# Swapping residues in a nanobody against a DUF3347 domain protein

The target was a DUF3347 domain-containing protein from Flavobacteriaceae, possibly a single domain of it: MKYKFFIPVFFVMLAFTACKNDTKNNTPETVEVDSADDITQNATKERSAKKEKVSFNDSKMEMVYRHYINLKDALVSTNTENASVAASELITAFNNAEAADTALKAAQNIVAANDIEEQRAAFVVVTTETENLLKDNVVSGTIYKQYCPMAFNNTGASWLSGSSDIMNPYFGDKMLRCGRIEAKIE

The starting binder was a nanobody (VHH) of 121 residues: EVQLVESGGGLVQAGGSLRLSCAASGRTSGIVVMGWFRQAPGKERTFVARILLSDGITYYADSVKGRFTISRDNAKNTVYLQMNSLKPEDTAIYYCAARQLVSPSIIKDYWGQGTQVTVSS

Predicted structure:
């Protein structure tokens, strides 16, 4: 009984050190979570941005996209267990799509991590590899490449979304609205 | 199923060294991480070290950094814990653990039976 609870602890240590060295300073870490003022209210806000259906020229790309979005959403919700499950499903989708070894390793590292911060760190690589797979395969709809400059001690990080609404996977509720649309994949 | 069997524990004087082994057997494909925990008498089990099987990255508890080294023999599904500069505080039962991706939606964790390490002053 106790030892089931320790499993998260087994994998919790230490994405922390790498983030420290990247601190740059023009943006306060607490950008007031101005986002915070919006977080609780925006949690009740229906997705006001339109979410368009995205279609692909290959069903393997559709599966990659679907499981990537599930993973992103789990990280938005700060749900370590759901992120692990979504990453495990994404590994299968990556294999079927013949993704690069780097993509597979990054998704495996999300499964191996029980700390949300380790999962978010590996998600950076998963995002890059997913973008590479999907960018020439969209038939209709829009994938938004979104960016938060404050992630990882103001190093910044991107993610992909089917919605223009900003739902930050690197901070979750701490800074839900931190970010902007940086590019579109069509 | 996966079974984990530890070996290499024993009695050693402070300042000495031991090397623990953990052999994984059974249906071992899909193991993504292996590592070590320890439990001192009357205490809760605590993390010691782990190694990611995808890229070989290692993590250590602060109390063992610089003294313990985790490594893996890829061909044998075996991980090792080299324990140097041992202290009486390192006295514990050492458990091997592994996490396996069994199928797209199923993740399982496994524990060995443990091996006793006793460091005398």
């Amino acid at each position: 009984m106790k030892y089931k609870f320790f499993i998260p602890v087994f994998f919790v240590m230490l994405a922390f050190t790498a983030c420290k060295n990247d601190t740059k300073n023009n943006t306060p870490e607490t950008v007031e979570v101005d986002s915070a003022d919006d977080i609780t209210q925006n949690a009740t806000k229906e997705r006001s941005a339109k979410k368009e259906k995205v279609s692909f020229n290959d069903s393997k790309m559709e599966m990659v996209y679907r499981h990537y979005i599930n993973l992103k959403d789990a990280l938005v919700s700060t749900n370590t267990e759901n992120a692990s499950v979504a990453a495990s499903e994404l590994i299968t989708a990556f294999n079927n799509a013949e993704a690069a070894d780097t993509a597979l390793k990054a998704a495996q590292n999300i499964v191996a991590a029980n700390d949300i911060e380790e999962q978010r760190a590996a998600f950076v690589v998963v995002t890059t590899e997913t973008e590479n797979l999907l960018k020439d395969n969209v038939v209709s709809g829009t994938i938004y490449k979104q960016y938060c400059p404050m992630a990882f001690n103001n190093t910044g990080a991107s993610w992909l979304s089917g919605s223009s609404d900003i739902m930050n996977p690197y901070f979750g509720d701490k800074m839900l609205r931190c970010g902007r649309i940086e590019a579109k994949i069509e | 199923e996966v079974q984990l069997v530890e070996s290499g524990g024993g009695l050693v004087q402070a300042g000495g060294s031991l090397r623990l082994s953990c052999a994984a057997s059974g249906r071992t494909s899909g193991i993504v991480v292996m590592g070590w925990f320890r439990q001192a008498p009357g205490k809760e089990r605590t993390f010691v070290a782990r190694i990611l099987l995808s890229d070989g990255i290692t993590y250590y508890a602060d109390s063992v950094k610089g003294r313990f080294t985790i490594s893996r023999d890829n061909a044998k599904n075996t991980v090792y814990l080299q324990m140097n500069s041992l202290k009486p505080e390192d006295t514990a039962i050492y458990y091997c653990a592994a996490r396996q991706l069994v199928s797209p939606s199923i993740i399982k964790d496994y524990w060995g039976q443990g091996t006793q390490v006793t460091v005398s002053s």

The target site was mostly helical. One stretch held S84, V85, S88, E89, I91 and T92. Another ran through K105, Q108, N109, V111 and A112 into a loop at A113 and N114, with E118 in the helix beyond. Residues are numbered sequentially along each chain, without an antibody numbering scheme.

All structures and binding effects here were computed, not measured, and reflect how a structure prediction model judged the interface. Each variant was made from the best design so far, called the baseline. The first baseline was the starting nanobody, which could not be placed on the target with confidence.

## L53W and P104S

The predicted effect of L53W in CDR2 and P104S in CDR3, judged against the baseline, was an improvement in binding. The binder now had a defined position. Its S104 made backbone hydrogen bonds with target S88 and E89, while W53 found no lasting contact.

Proline lacks a backbone NH and restricts a loop's shape, so serine may have freed CDR3 to meet the helix. Neither swap was tested alone, however. Both entered the baseline.

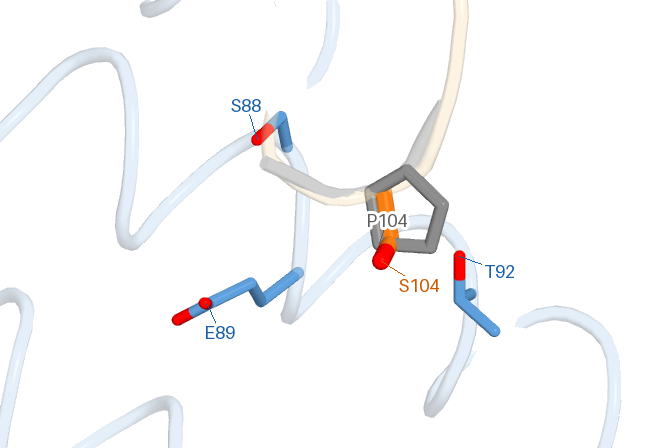
P104S beside target S88, E89 and T92, with the old side chain gray, the new one orange and target residues blue. Each close-up shows one of several predicted models, with close polar atoms joined by dashes; only those that persist from model to model count as bonds in the text.

## A98V and S104N

The predicted affinity of the variant with A98V and S104N, both in CDR3, came out behind the baseline. Binder A98 had only grazed target F5 and F6, and V98 made no consistent contact. N104 hydrogen-bonded to target T92 and lay against it, but serine's backbone bonds to S88 and E89 were gone. Binder S54 also lost contact with target K105.

The new bond may have been poor compensation for the backbone pairing, though A98V could share the blame. Neither swap was kept.

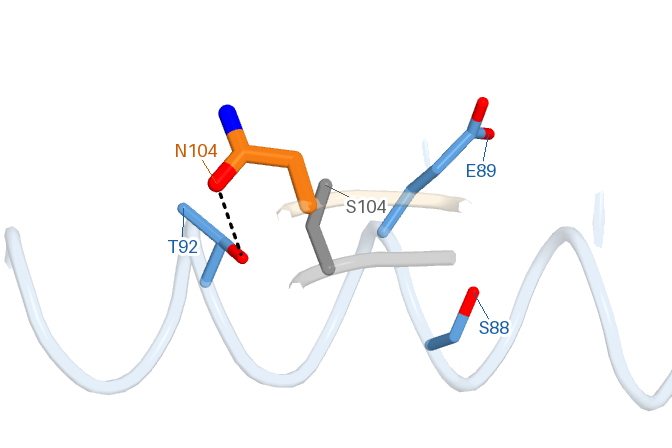
S104N beside target S88, E89 and T92.

## D55I and L101T

The binder was changed by D55I in CDR2 and L101T in CDR3, and a large impairment of predicted binding followed. Binder D55 had hydrogen-bonded to target N109, and L101 had rested against target S88. The variant had no reliable placement.

Isoleucine cannot make that side-chain hydrogen bond, and threonine offers less nonpolar surface than leucine. Either loss could have mattered, and both swaps were dropped.

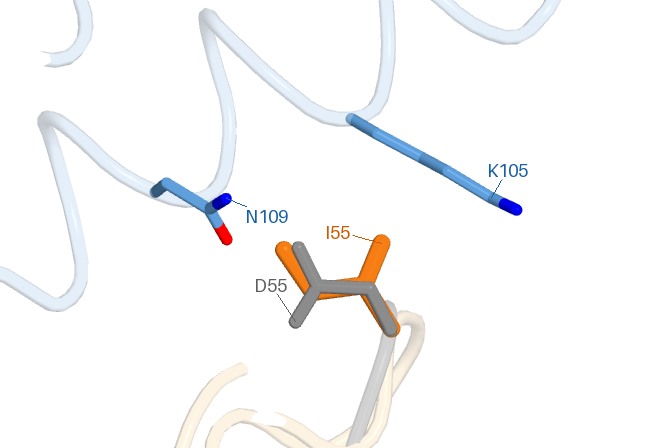
D55I, laid onto the earlier design's pose, near target K105 and N109.

## V32L and L101I

With V32L in CDR1 and L101I in CDR3, predicted affinity for the target rose. Binder V32 had touched only target A112, whereas the longer L32 reached Q108, V111 and A112. Position 101 moved from target S88 to V111, a better chemical match for a hydrophobic side chain.

The whole binder shifted too. Its D55 formed a salt bridge with target K105, I107 met target V85, and framework F47 replaced R50 against target N114. Binder L52 and S54 left target N109 and K105, respectively. Better packing around V111 plausibly helped, but the gain could not be assigned to one swap. Both were carried forward.

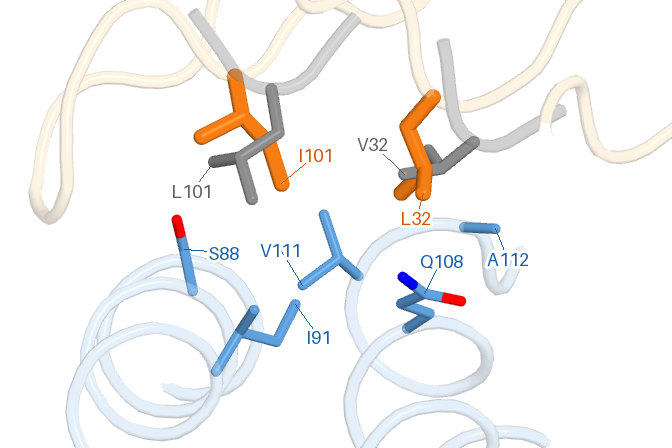
V32L and L101I among target S88, I91, Q108, V111 and A112.

## S105K

The effect of S105K in CDR3 on predicted binding was roughly neutral. Binder S105 had lain against target E89, and K105 did the same. The pose shifted, and binder S104 also settled against E89.

Lysine beside glutamate might suggest a salt bridge, but none appeared. Nearby opposite charges do not guarantee one. The baseline kept serine.

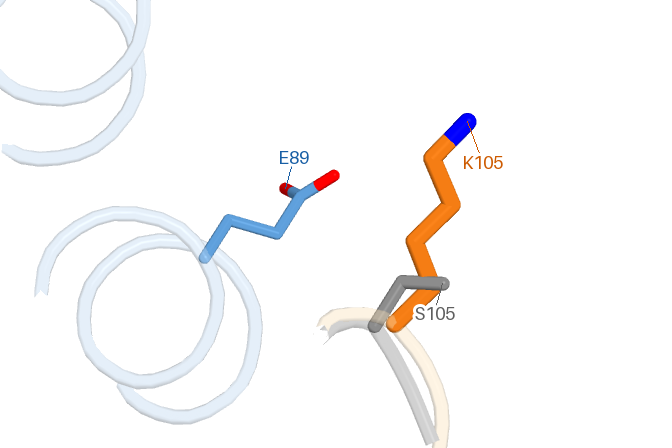
S105K near target E89, with the old binder laid onto the new pose.

## L32A

The predicted affinity of the L32A variant came out far behind the baseline. Binder L32 had spanned target Q108, V111 and A112. Alanine held none of these contacts, and the binder moved.

This single swap showed that position 32 mattered, probably because leucine filled a space that a methyl group could not. L32 stayed.

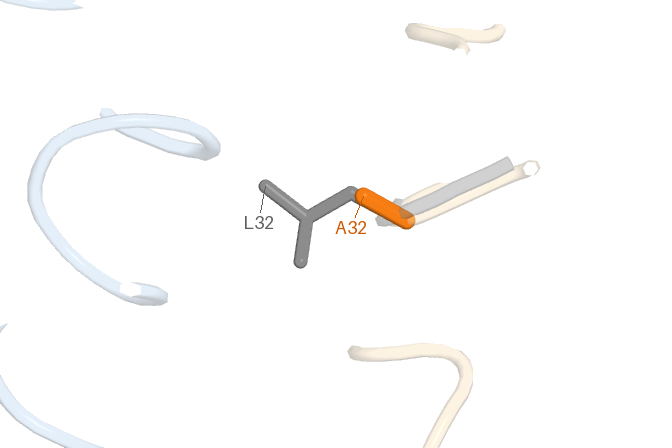
L32A, with the old binder laid onto the new pose and no target residue close enough to draw.

## L32F and Y59R

The binder received L32F in CDR1 and Y59R in CDR2, and predicted binding was severely impaired. No dependable pose remained. Binder L32 had fitted against target Q108, V111 and A112, while Y59 had lacked a regular partner.

A rigid phenyl ring may have been too bulky for leucine's space. Together with the alanine result, that suggested a preferred size, although the new charge at 59 could also have been responsible. Both swaps were discarded.

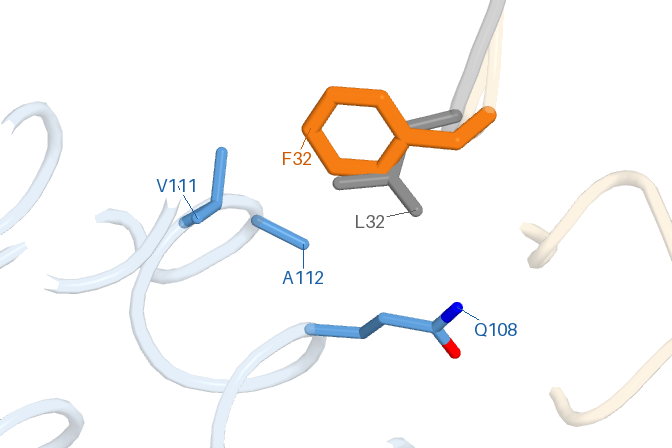
L32F, laid onto the earlier design's pose, beside target Q108, V111 and A112.

## R99V

When R99V was put into CDR3, predicted affinity fell sharply. Binder R99 had both leaned on target V111 and hydrogen-bonded to its backbone. With valine, the model could not settle on a pose.

Arginine combines a long stem suited to packing with a tip that donates hydrogen bonds. Valine has neither the reach nor the donors, which likely explained the loss. R99 was retained.

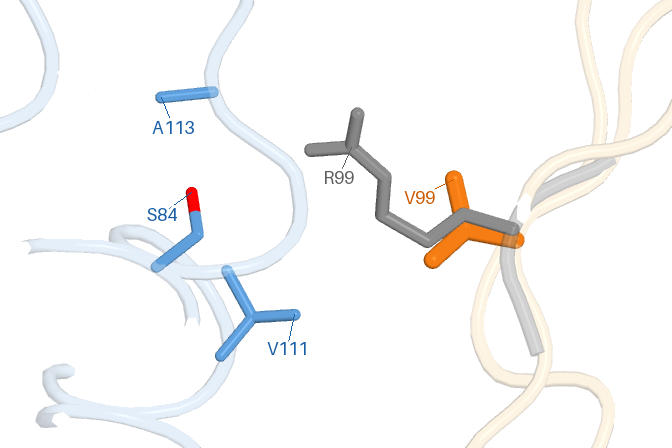
R99V, laid onto the earlier design's pose, near target S84, V111 and A113.

## L52R and I101M

The predicted effect of L52R in CDR2 and I101M in CDR3 was a large reduction in binding. Binder L52 had just brushed target N109 and A112, and I101 had sat against target V111. The variant's position was uncertain.

Arginine may have brought an unwelcome positive charge near target K105, or flexible methionine may have packed less well than isoleucine. The causes could not be separated, and the baseline stood.

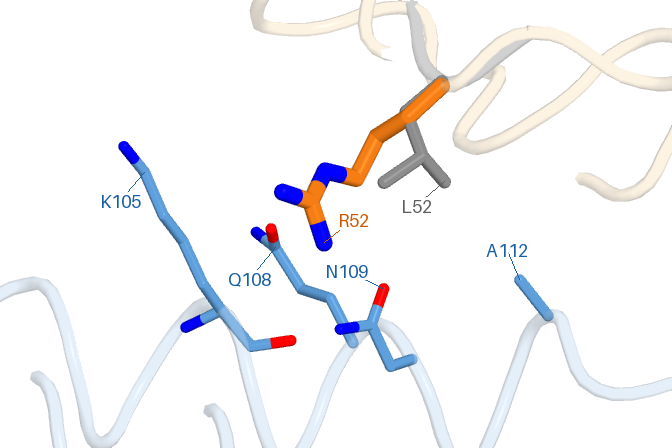
L52R, laid onto the earlier design's pose, near target K105, Q108, N109 and A112.

## I57D

The predicted affinity of the variant with I57D in CDR2 came out far ahead of the baseline. Binder I57 had made no persistent contact. D57 lay against target K105 and formed a salt bridge with it, and binder L52 gained contact with the same lysine.

With D55 already nearby, CDR2 now appeared to complement both parts of the lysine: aspartates for its charged tip and leucine for its hydrocarbon stem. This variant became the baseline.

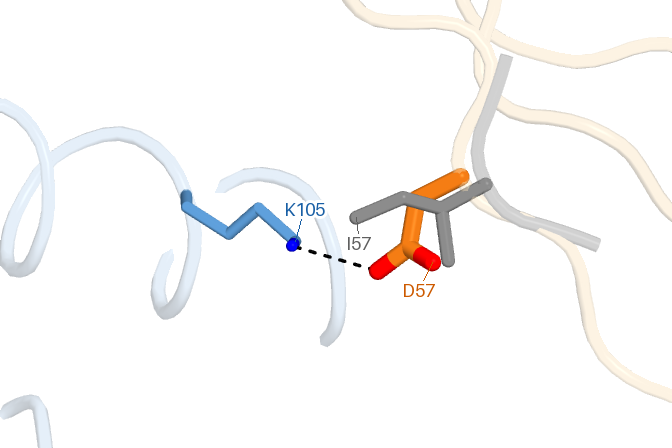
I57D beside target K105.

## L52E and Y59V

The binder was altered by L52E and Y59V, both in CDR2, and a steep loss of predicted binding followed. Binder L52 had rested on target K105, while Y59 still had no stable contact. The variant could not be positioned convincingly.

Glutamate might have seemed a natural partner for lysine, but it removed a hydrophobic side chain and may have crowded negative charge beside D55 and D57. Y59V could also have disturbed the binder's own structure. Neither was kept.

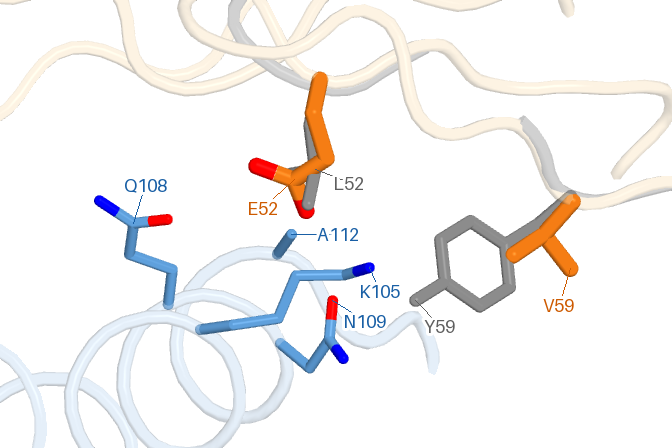
L52E and Y59V, laid onto the earlier design's pose, near target K105, Q108, N109 and A112.

## Y59N and S104T

With Y59N in CDR2 and S104T in CDR3, predicted affinity fell. Binder N59 made a glancing contact with target E118, where tyrosine had made none of note. In this baseline, S104 hydrogen-bonded to target T92 as well as S88 and E89. T104 kept the S88 and T92 bonds but merely touched E89, although binder S105 gained a hydrogen bond to that residue.

As with asparagine, a larger side chain at 104 coincided with loss of the backbone-to-backbone bond to E89. That may have been the cost, but Y59N clouded the comparison. Both swaps were dropped.

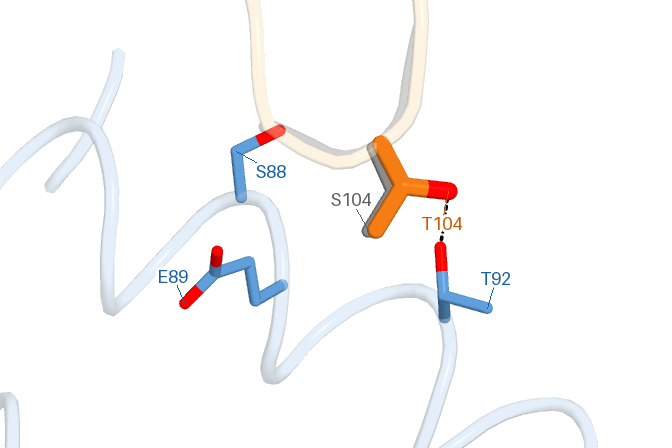
S104T beside target S88, E89 and T92.

## I107Y

The effect of I107Y in CDR3 on predicted binding was a large reduction. Binder I107 had nestled against target S84, V85 and S88, and tyrosine left the complex without a credible pose.

These small side chains put the helix surface close to the binder, perhaps leaving too little room for an aromatic ring. I107 stayed.

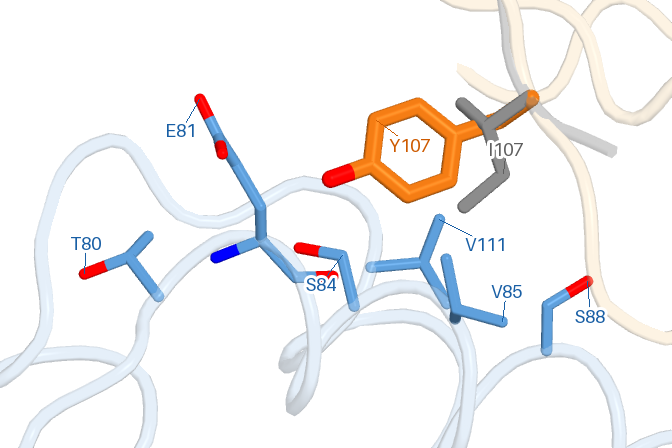
I107Y, laid onto the earlier design's pose, near target T80, E81, S84, V85, S88 and V111.

## D55T

The predicted affinity of the D55T variant came out behind the baseline. Binder D55's salt bridge with target K105 gave way to a faint contact between T55 and target Q108. Binder L32 also lost target A112, and L52 lost K105.

Threonine is polar but uncharged, so the result suggested that aspartate's charge helped seat CDR2 and the neighboring packing. D55 was retained.

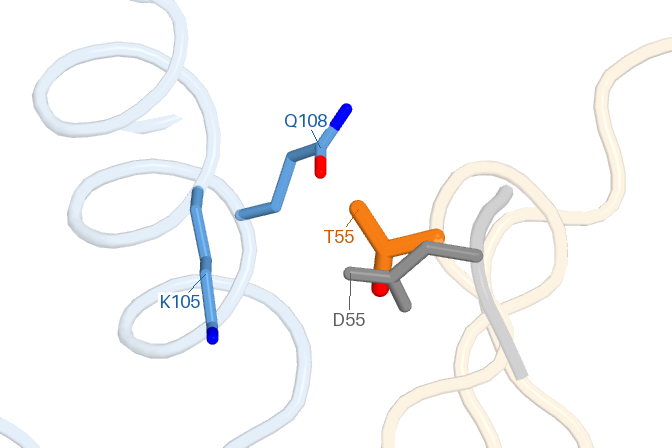
D55T near target K105 and Q108.

## R99Y and I107Y

The binder was changed by R99Y and I107Y in CDR3, and predicted binding was heavily impaired. Binder R99 had gripped target V111, and I107 had covered target S84, V85 and S88. The variant had no trustworthy placement.

I107Y alone had already done as much, so this pair said little about tyrosine at 99. The baseline was unchanged.

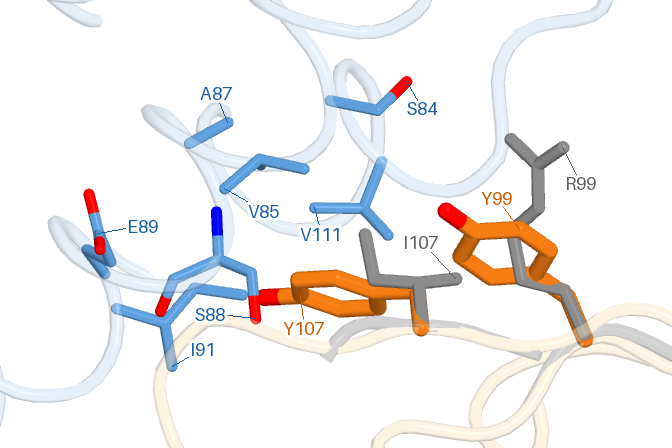
R99Y and I107Y, laid onto the earlier design's pose, near target S84, V85, A87, S88, E89, I91 and V111.

## D57T

When D57T was put into CDR2, predicted affinity dropped. Binder D57's packing and salt bridge with target K105 disappeared, T57 found no steady partner, and binder L52 lost the lysine too.

Neither isoleucine nor threonine had engaged K105 from this position, which pointed to negative charge as the useful feature. D57 stayed.

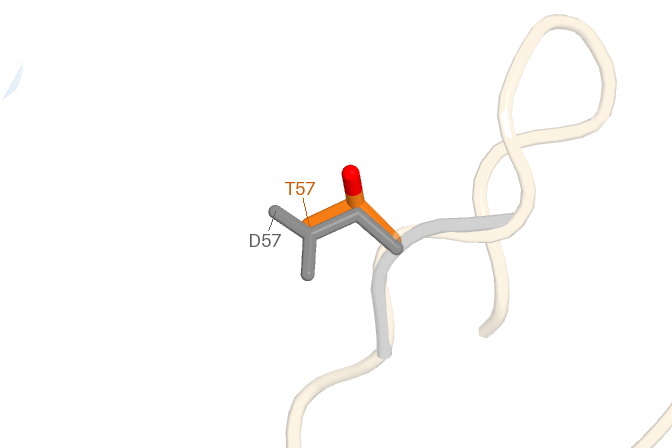
D57T, with the old binder laid onto the new pose and no target residue close enough to draw.

## I107E

The predicted effect of I107E in CDR3 was a severe reduction in binding. Isoleucine's contacts with target S84, V85 and S88 gave way to a complex the model could not place with confidence.

Glutamate would have pressed a charge against an uncharged patch, probably at the cost of shedding water. Since tyrosine had also fared badly, the patch seemed to prefer a compact hydrophobic side chain. The swap was not kept.

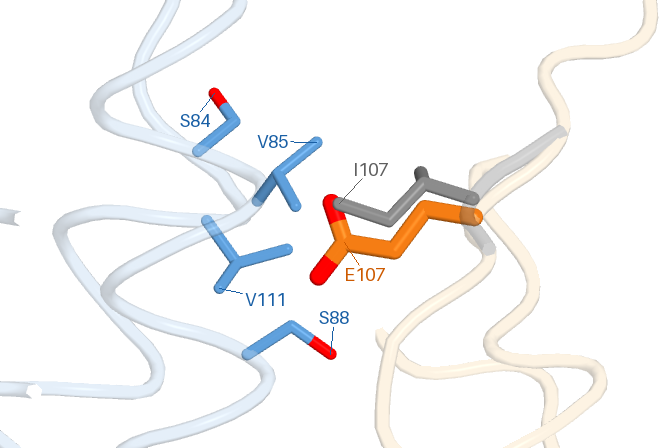
I107E, laid onto the earlier design's pose, near target S84, V85, S88 and V111.

## The final design

The best design overall carried V32L, L53W, I57D, L101I and P104S. It had a confidently modelled interface and far better predicted binding than the start.

Its sequence was: EVQLVESGGGLVQAGGSLRLSCAASGRTSGILVMGWFRQAPGKERTFVARILWSDGDTYYADSVKGRFTISRDNAKNTVYLQMNSLKPEDTAIYYCAARQIVSSSIIKDYWGQGTQVTVSS

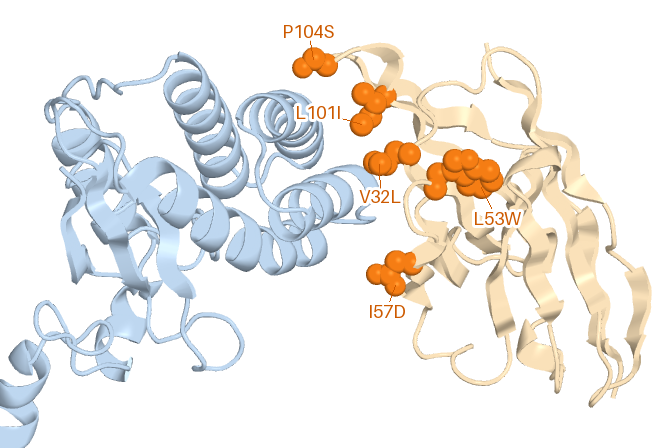
The final complex, with the target pale blue, the binder pale orange and side chains that differ from the start as orange spheres.

## What this target wants from a binder

Around target K105, the predictions favor aspartates at binder positions 55 and 57, with L52 packed alongside. Around target Q108, V111 and A112, they favor a medium-sized hydrophobic residue such as L32, and R99 to reach the backbone of V111. Binder I101 also packs here, though its contribution was never isolated.

Along the target's S84 to T92 stretch, they favor a compact hydrophobic I107 and a small S104 that allows backbone hydrogen bonding. Binder position 105 tolerated serine or lysine. Other modelled contacts, untested by swaps, were binder V33 with target A112, F47 with N114, S54 with Q108, and R50 with A112 and, through a salt bridge, E118.

The predictions argue against cutting back the side chains at 32 or 99, removing the charge at 55 or 57, and putting a ring or an acid at 107. Evidence against a charge at 52, a ring at 32, a larger residue at 104 or any change at 59 is weaker, because those swaps always came paired with another.